Mutating a minibinder against ribosome-binding factor A

The surface this binder covers on ribosome-binding factor A from Clostridia has two adjoining parts. One is a patch of loops presenting a proline, a phenylalanine and a leucine, with charged residues around its rim. The other is the C-terminal helix, which offers a stripe of isoleucines and leucines. The binder is a 94-residue helical miniprotein that lays its second helix over the loops, its third across both parts, and its fourth against the far end of the stripe.

The target sequence: MGYRANRLGEEIKRIVTDLLRTEIKDPRISPFTTVTEVDVSKDLRYAKIYVSVLGEREEQQRTLEGLQNASGFIRSELGKQIRLRYNPEITFCLDSSIQHGLKINQILHDLAKEQE

The starting binder: GNKFVRAVKKFIKAAKRIVKKNFSKDSADYDFLSRSVKYLAKHLKKVEKSGGDPDDKLLVLQLAIMSYDQMNQALPPSNKKDKKELRKLIKKIV

Structure prediction before any mutation:
């Protein structure tokens, strides 16, 4: 078994990010949802998926509800794409410590570097 | 004033046109980017209704920057014209 918790967390982050863009169409989920971190237990049985949601508190709460409603689908897709013998149980948590500020600063920095 | 609202409206109008031009209506990119622009437009209406509330404006500014980034990533590198237009419009907002 070549996977470690850190590597699995990075793979889950990438896959969930792609699924939110391409497969999940629940209207409760804001298109401004960013997966900020995935914390995988040492035994690889549990994954906490942290998300930052731009929007008002009600939109953030609805996004979390939509993500939980989609969790069965997301778990199934993780098993297909990573080819795990045992799919982790997943839960979604709001990441209130990040307000997209770092990403926004990066975008603004890139805009300043490009020609006008 | 209304300079902010007008600049965001110009961005939204261009974004809608660029999405329709570059992506099939059946595509995942069309669906995602269209929802992103609709979400931005919804919050711009809140700014208009509130008479320019600073917290509403801040959220719209953040949404516009993120929508720009989403579109810039989705458009192929070869489409320099549409990317340049979006960049010009977002710079008038920020």
């Amino acid at each position: 078994m070549g996977y470690r918790a850190n590597r699995l967390g990075e793979e889950i982050k990438r896959i969930v990010t792609d699924l939110l863009r391409t497969e999940i169409k629940d209207p409760r989920i804001s298109p401004f949802t960013t997966v900020t971190e995935v914390d995988v237990s040492k035994d690889l049985r549990y994954a906490k998926i942290y998300v930052s949601v731009l929007g008002e508190r009600e939109e953030q709460q609805r996004t979390l509800e939509g993500l939980q409603n989609a969790s069965g689908f997301i778990r199934s897709e993780l098993g297909k794409q990573i080819r795990l013998r045992y799919n982790p149980e997943i839960t979604f948590c709001l990441d209130s410590s990040i307000q997209h500020g770092l990403k926004i600063n990066q975008i603004l920095h890139d805009l300043a570097k490009e020609q006008e | 004033g209304n300079k902010f609202v007008r600049a965001v409206k110009k961005f939204i109008k261009a974004a809608k046109r660029i999405v329709k031009k570059n992506f099939s209506k059946d595509s995942a990119d069309y669906d995602f980017l269209s929802r992103s622009v609709k979400y931005l437009a919804k919050h711009l209406k809140k700014v208009e209704k509130s008479g320019g509330d600073p917290d509403d404006k801040l959220l719209v500014l953040q949404l516009a920057i993120m929508s720009y980034d989403q579109m810039n990533q989705a458009l192929p590198p070869s489409n320099k014209k549409d990317k340049k237009e979006l960049r010009k419009l977002i710079k008038k907002i920020v």

Structures and binding effects alike are computed rather than measured, and may be mistaken. Each variant is compared with the parent sequence, meaning the best design so far, and all mutations are in the binder.

R35V changes a helix 2 arginine that only grazes target I24, I29 and P31. In the modelled complex, this is an affinity-neutral change. The valine settles against target P31, but the closer contact brings no evident gain, and the arginine stays.

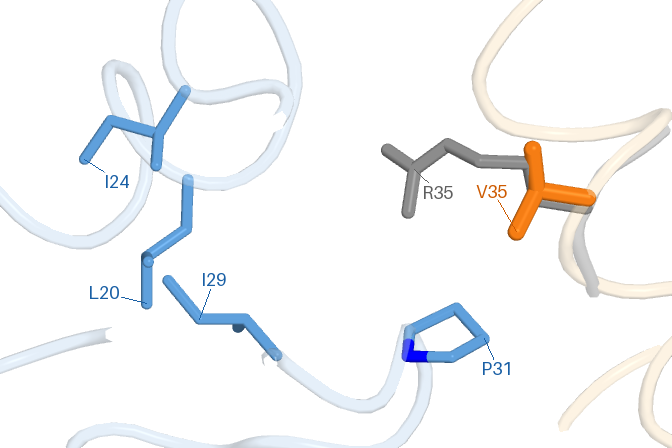
R35V near target L20, I24, I29 and P31, with the old side chain gray, the new one orange and target residues blue. The close-ups each come from a single predicted structure, whose polar contacts are dashed; the description keeps to bonds found in a majority of the models.

K91S shortens a helix 4 lysine that brushes target L111, E114 and Q115. Predicted affinity turns out essentially unchanged. The serine makes a hydrogen bond to target Q115, perhaps worth little so near the chain end, where water can compete. It is not kept.

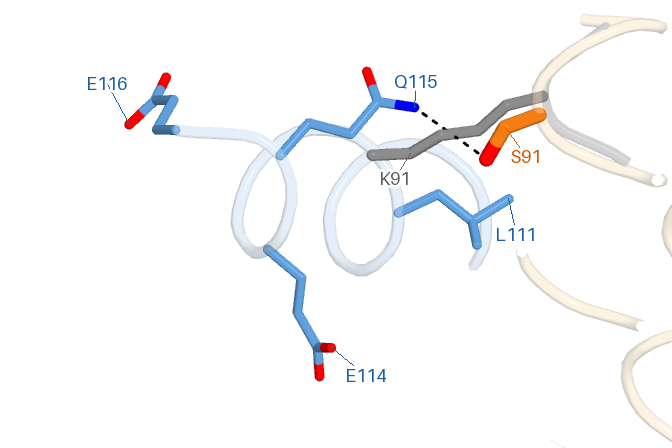
K91S with target L111, E114, Q115 and E116.

D29W+I65W replaces a helix 2 aspartate salt-bridged to target R21 and a helix 3 isoleucine lying against target I104, I107 and L108. The model estimates that the pair greatly diminishes binding. W29 hardly reaches target R21, which gains a hydrogen bond from binder Q73, and W65 sits on target I107 and L111. Nearby, binder M66 loses target H100 and K103, and binder Y68 loses target I107. Either the missing salt bridge or a bulky ring disturbing its neighbours could be responsible, and both mutations are dropped.

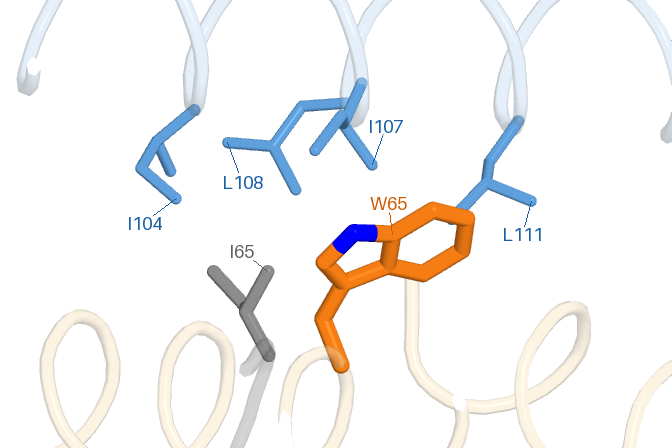
I65W with target I104, I107, L108 and L111.

K84H alters a helix 4 lysine with no lasting contact to the target. What it does in the prediction, basically, is leave binding as it was. The histidine finds no partner either, and the parent sequence stands.

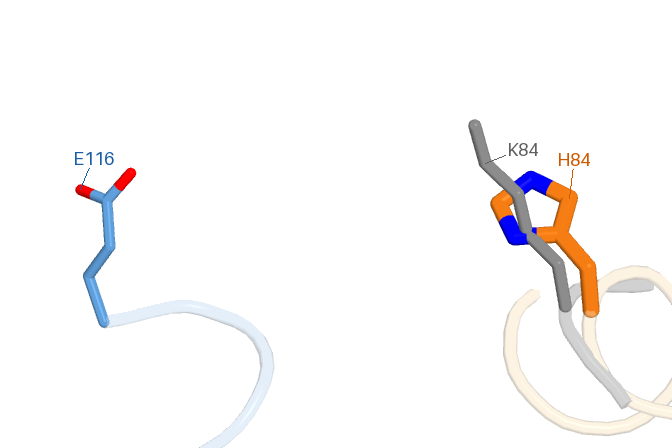
K84H with target E116.

I65K puts a lysine in place of the isoleucine resting on target I104, I107 and L108. On the computed evidence, it seems binding-neutral. The lysine lies along target I107 and L111 and forms a salt bridge with target D110. Binder Q62 trades its packing against target L54 and I104 for a hydrogen bond to the target L102 backbone, and binder M66 loses target H100. Meanwhile binder L61 reaches target I107, and binder Y68 hydrogen-bonds to target E114. Gains and losses apparently cancel, with the lysine's flexible carbon chain supplying some nonpolar contact. The isoleucine is retained.

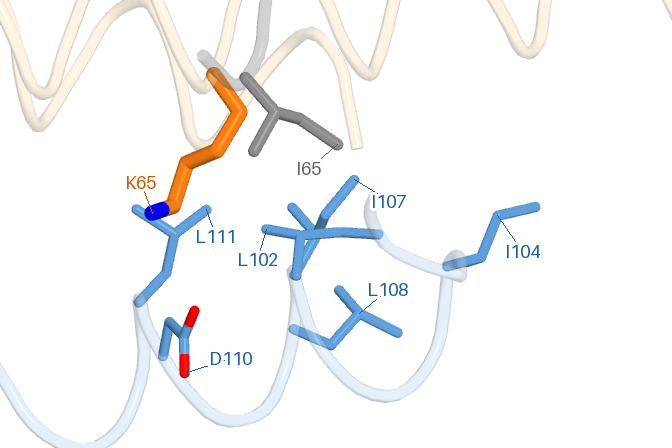
I65K with target L102, I104, I107, L108, D110 and L111.

A28E+L59S changes a helix 2 alanine touching target T22 and a helix 3 leucine lying over target G55. For the complex, this is predicted to be a strongly affinity-reducing change. The binder can no longer be placed reliably, so there are no new contacts to interpret. Glutamate may fit poorly where alanine sat, or serine may leave the target loop uncovered. Neither goes forward.

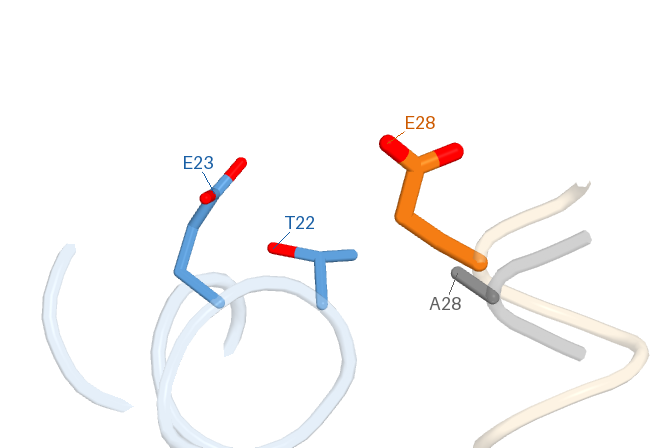
A28E with target T22 and E23.

L33D replaces a helix 2 leucine in only glancing contact with target R21. Computed affinity turns out far lower, and no dependable bound arrangement emerges. So marginal a contact hardly explains the loss. I suspect the leucine supports the binder's own fold, where a charged residue with poor helix propensity would be costly. The leucine stays.

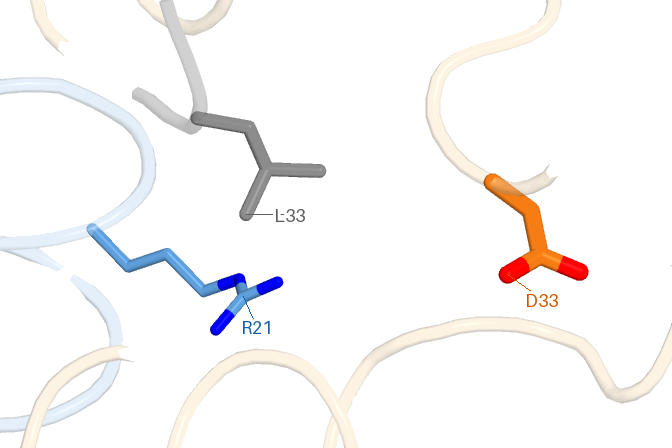
L33D laid onto the earlier design's pose, with target R21.

K42Q+D69L changes two salt-bridging residues: K42 in helix 2 pairs with target E59, and D69 in helix 3 pairs with target K103 while touching I107. The model estimates that this diminishes binding. Q42 has no steady partner, and L69 keeps only target I107. Binder Y68 also loses target L111, although binder K91 gains a hydrogen bond to the target E114 backbone. Lost charge pairing is a plausible cause, though the two sites cannot be separated, and the variant is set aside.

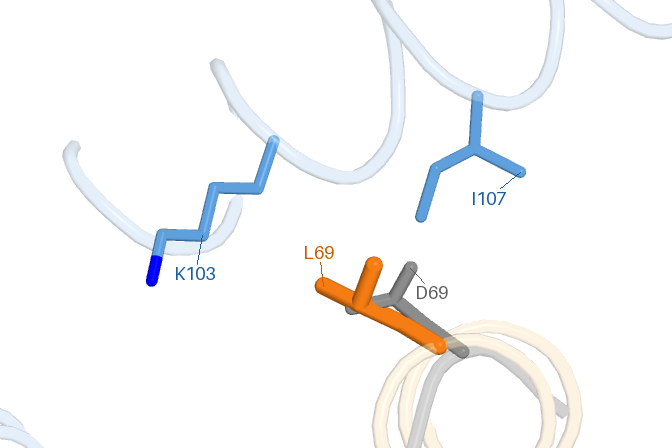
D69L with target K103 and I107.

Y39F removes the hydroxyl from a helix 2 tyrosine that sits against target S30, P31, F32 and E59 and hydrogen-bonds to that glutamate. What this does, basically, is boost predicted binding. The phenylalanine still covers target P31, F32 and E59, without the hydrogen bond or the S30 contact. The ring seems to be the useful part, and the hydroxyl may cost more to strip of water than its bond repays. Y39F enters the parent sequence.

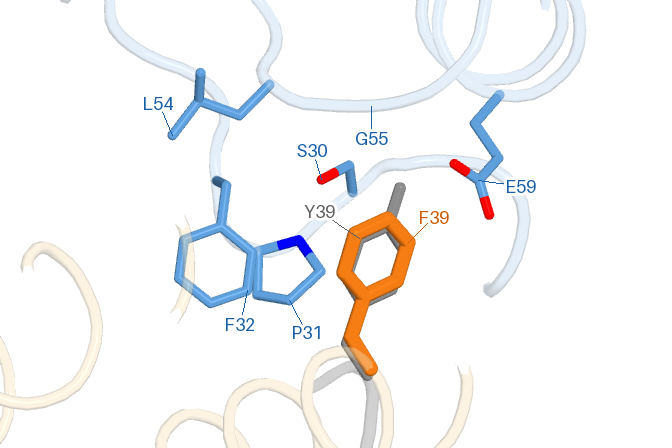
Y39F with target S30, P31, F32, L54, G55 and E59.

K88R swaps one positive residue for another at a helix 4 position that does not steadily engage the target. It seems binding-neutral in the model. The arginine is equally unengaged, and a backbone hydrogen bond appearing between binder Q70 and target R21 brings no evident benefit. The lysine remains.

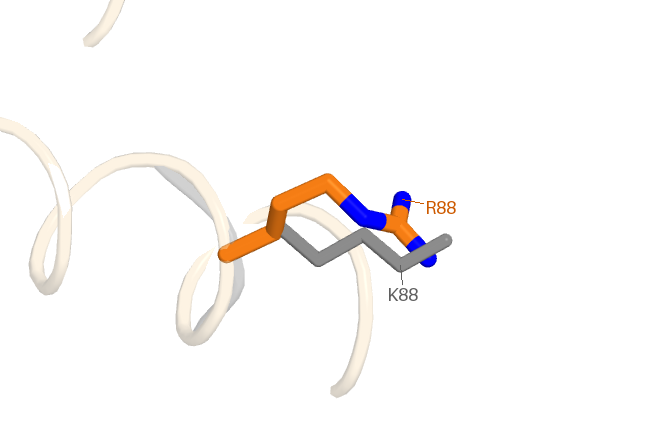
K88R, with no target residue close enough to draw.

D31S removes a helix 2 aspartate that forms a salt bridge with target K25. In the complex, it is expected to be an affinity-neutral change. Serine only skims that lysine, which suggests this salt bridge contributes little overall. The mutation is not adopted.

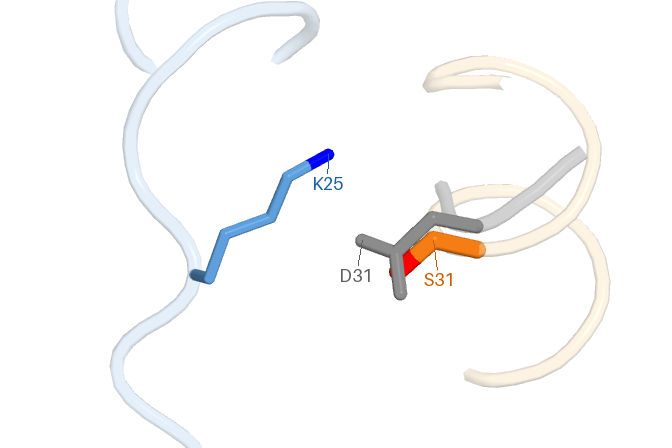
D31S with target K25.

D31N+S67A changes the same partner of target K25, along with a helix 3 serine against target F32. Predicted affinity turns out higher. N31 rests against target K25 without a salt bridge, and A67 keeps the contact with target F32. Alanine favors a helix and suits an aromatic neighbour, so it is a tempting explanation, but the asparagine may contribute as well. Both join Y39F in the parent sequence.

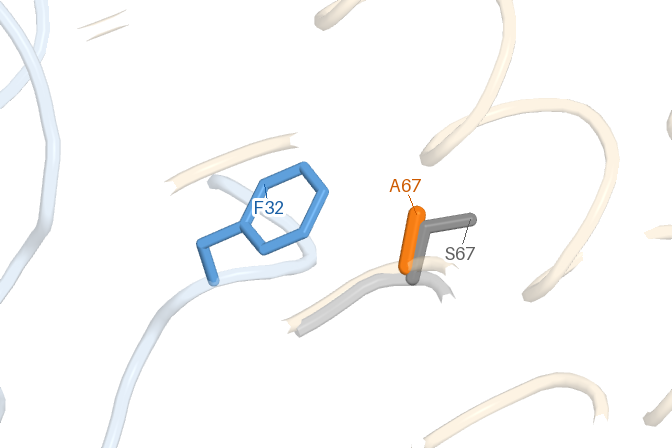
S67A with target F32.

F39H+Q62H replaces the phenylalanine on target P31, F32 and E59 and a helix 3 glutamine lying between target L54 and I104. The model estimates that binding is sharply diminished. H62 keeps both neighbours, but H39 holds only target P31 and F32. Binder K42 loses its salt bridge to target E59, and binder H43 comes away from target E56. A smaller, more polar ring at 39 may loosen this whole edge, though H62 could share the blame. Both are discarded.

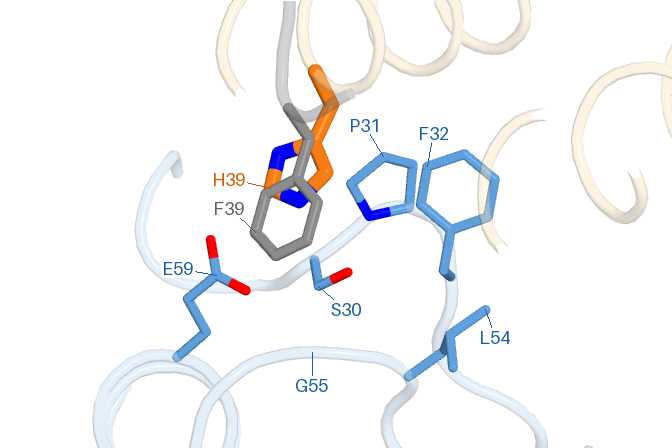
F39H with target S30, P31, F32, L54, G55 and E59.

M66N+D69F changes a helix 3 methionine that spans target F32, H100, K103 and I104, and the aspartate that in this parent sequence simply touches target I107. The predicted effect, basically, is to reduce binding severely. N66 reaches only target F32, F69 finds no stable contact, and binder I65 loses target L108. A short polar amide probably cannot link the loops and the helix as methionine does, although its effect is not isolated here. The parent sequence is unchanged.

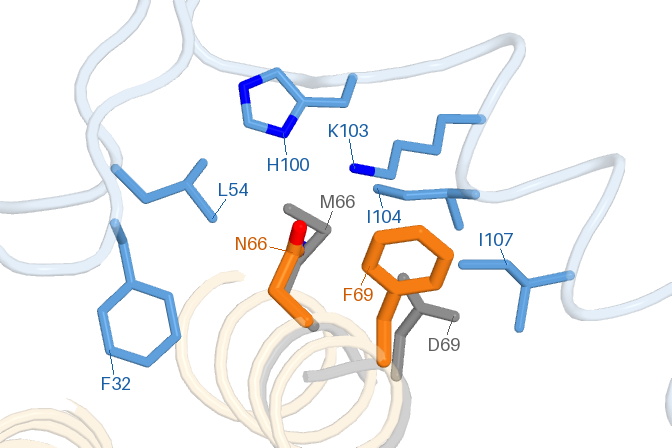
M66N+D69F with target F32, L54, H100, K103, I104 and I107.

A15L enlarges a helix 1 alanine that has no regular contact with the target. By the calculation, it seems binding-neutral. The leucine also stays out of the interface, and although the salt bridge from binder D69 to target K103 reappears, there is no net gain to carry forward.

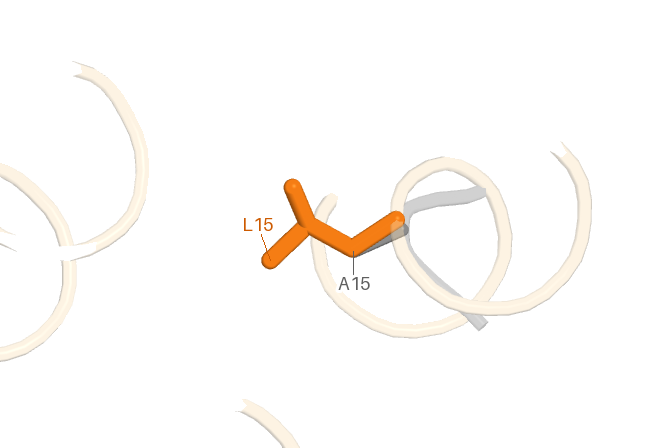
A15L, with no target residue near enough to show.

F32L+Y68R replaces two binder aromatics: its own F32 in helix 2, against target R21 and P31, and Y68 in helix 3, against target I107 and L111. In the modelled complex, this is an affinity-reducing change. L32 retains only target P31, and R68 makes no persistent contact. Both sites lose packing that a broad ring provided, so either could account for the result, and both aromatics stay.

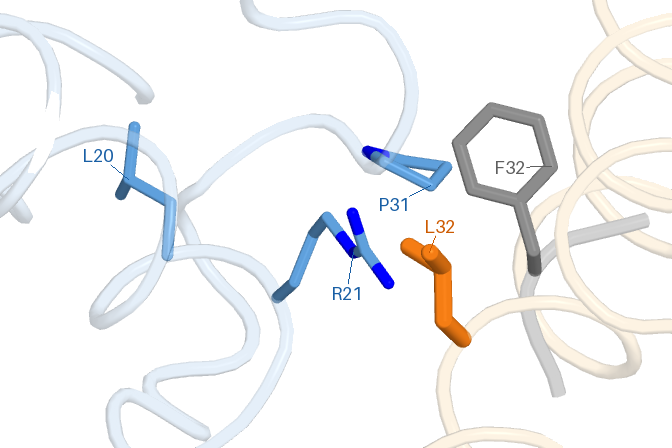
Binder F32L with target L20, R21 and P31.

F39Y returns the hydroxyl to the ring lying on target P31, F32 and E59. Computed affinity turns out lower. The tyrosine regains target S30 and hydrogen-bonds to both target E59 and the L54 backbone. This agrees with the earlier swap in the other direction, and suggests again that the extra bonds do not pay for tucking a hydroxyl into this site. Phenylalanine is kept.

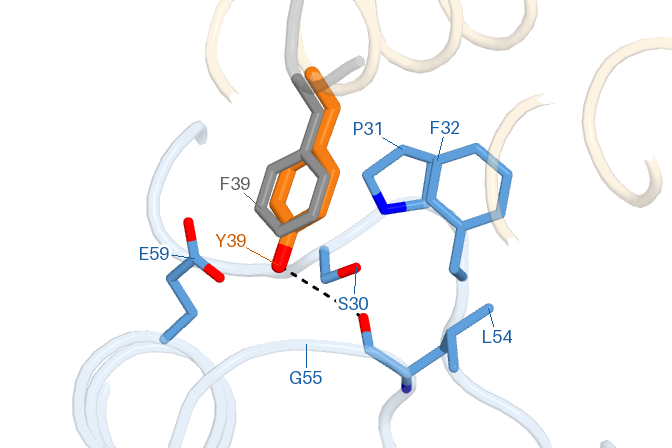
F39Y with target S30, P31, F32, L54, G55 and E59.

N31D+L63V changes the asparagine beside target K25 and a helix 3 leucine seated on target F32 and L54. The model estimates that the pair diminishes binding. D31 touches target K25 without recovering the salt bridge, and V63 keeps the leucine's neighbours, so the contacts explain little. Valine is shorter and less comfortable in a helix, but losing the asparagine may also matter. Neither mutation is retained.

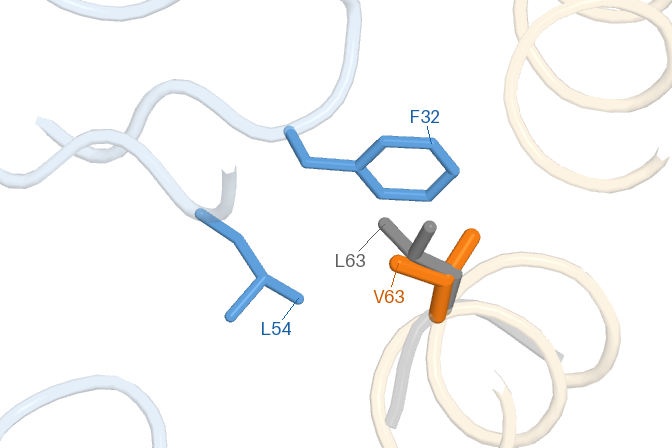
L63V with target F32 and L54.

The best design overall is D31N+Y39F+S67A, which has a confidently modelled interface and is predicted to bind far better than the starting binder.

Its sequence: GNKFVRAVKKFIKAAKRIVKKNFSKDSADYNFLSRSVKFLAKHLKKVEKSGGDPDDKLLVLQLAIMAYDQMNQALPPSNKKDKKELRKLIKKIV

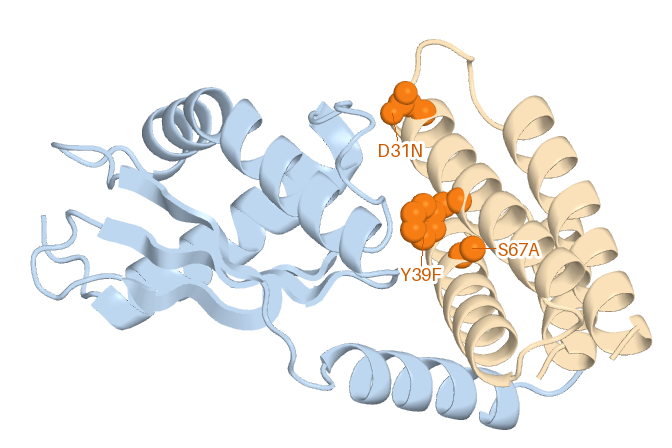
The final complex, with the target pale blue, the binder pale orange and side chains that differ from the start as orange spheres.

What the predictions favor on this target is a largely nonpolar cover over its P31, F32 and L54. The clearest preference is at binder position 39, where phenylalanine beats tyrosine in two backgrounds. Around it, the favored binder has an aromatic at 32, leucines at 59 and 63, and alanine at 67, the last gained together with a neutral asparagine at 31. A long, flexible methionine at 66 links this patch to the target's C-terminal helix, where binder I65, Y68, I90 and V94 cover the hydrophobic stripe. Position 65 also accepts lysine. Support for most of these other choices comes from paired mutations or from contacts alone, so it is less certain.

At the rim, the predictions favor keeping binder K42 opposite target E59 and aspartates at 29 and 69, again on paired evidence, while the salt bridge to target K25 appears dispensable. They argue against a negative charge in place of binder L33, and against combinations that bring in tryptophans at 29 and 65 or put smaller polar residues at 39, 59 or 66. An added hydrogen bond is no assurance of better predicted binding here, and well-fitted nonpolar packing is the first thing to preserve.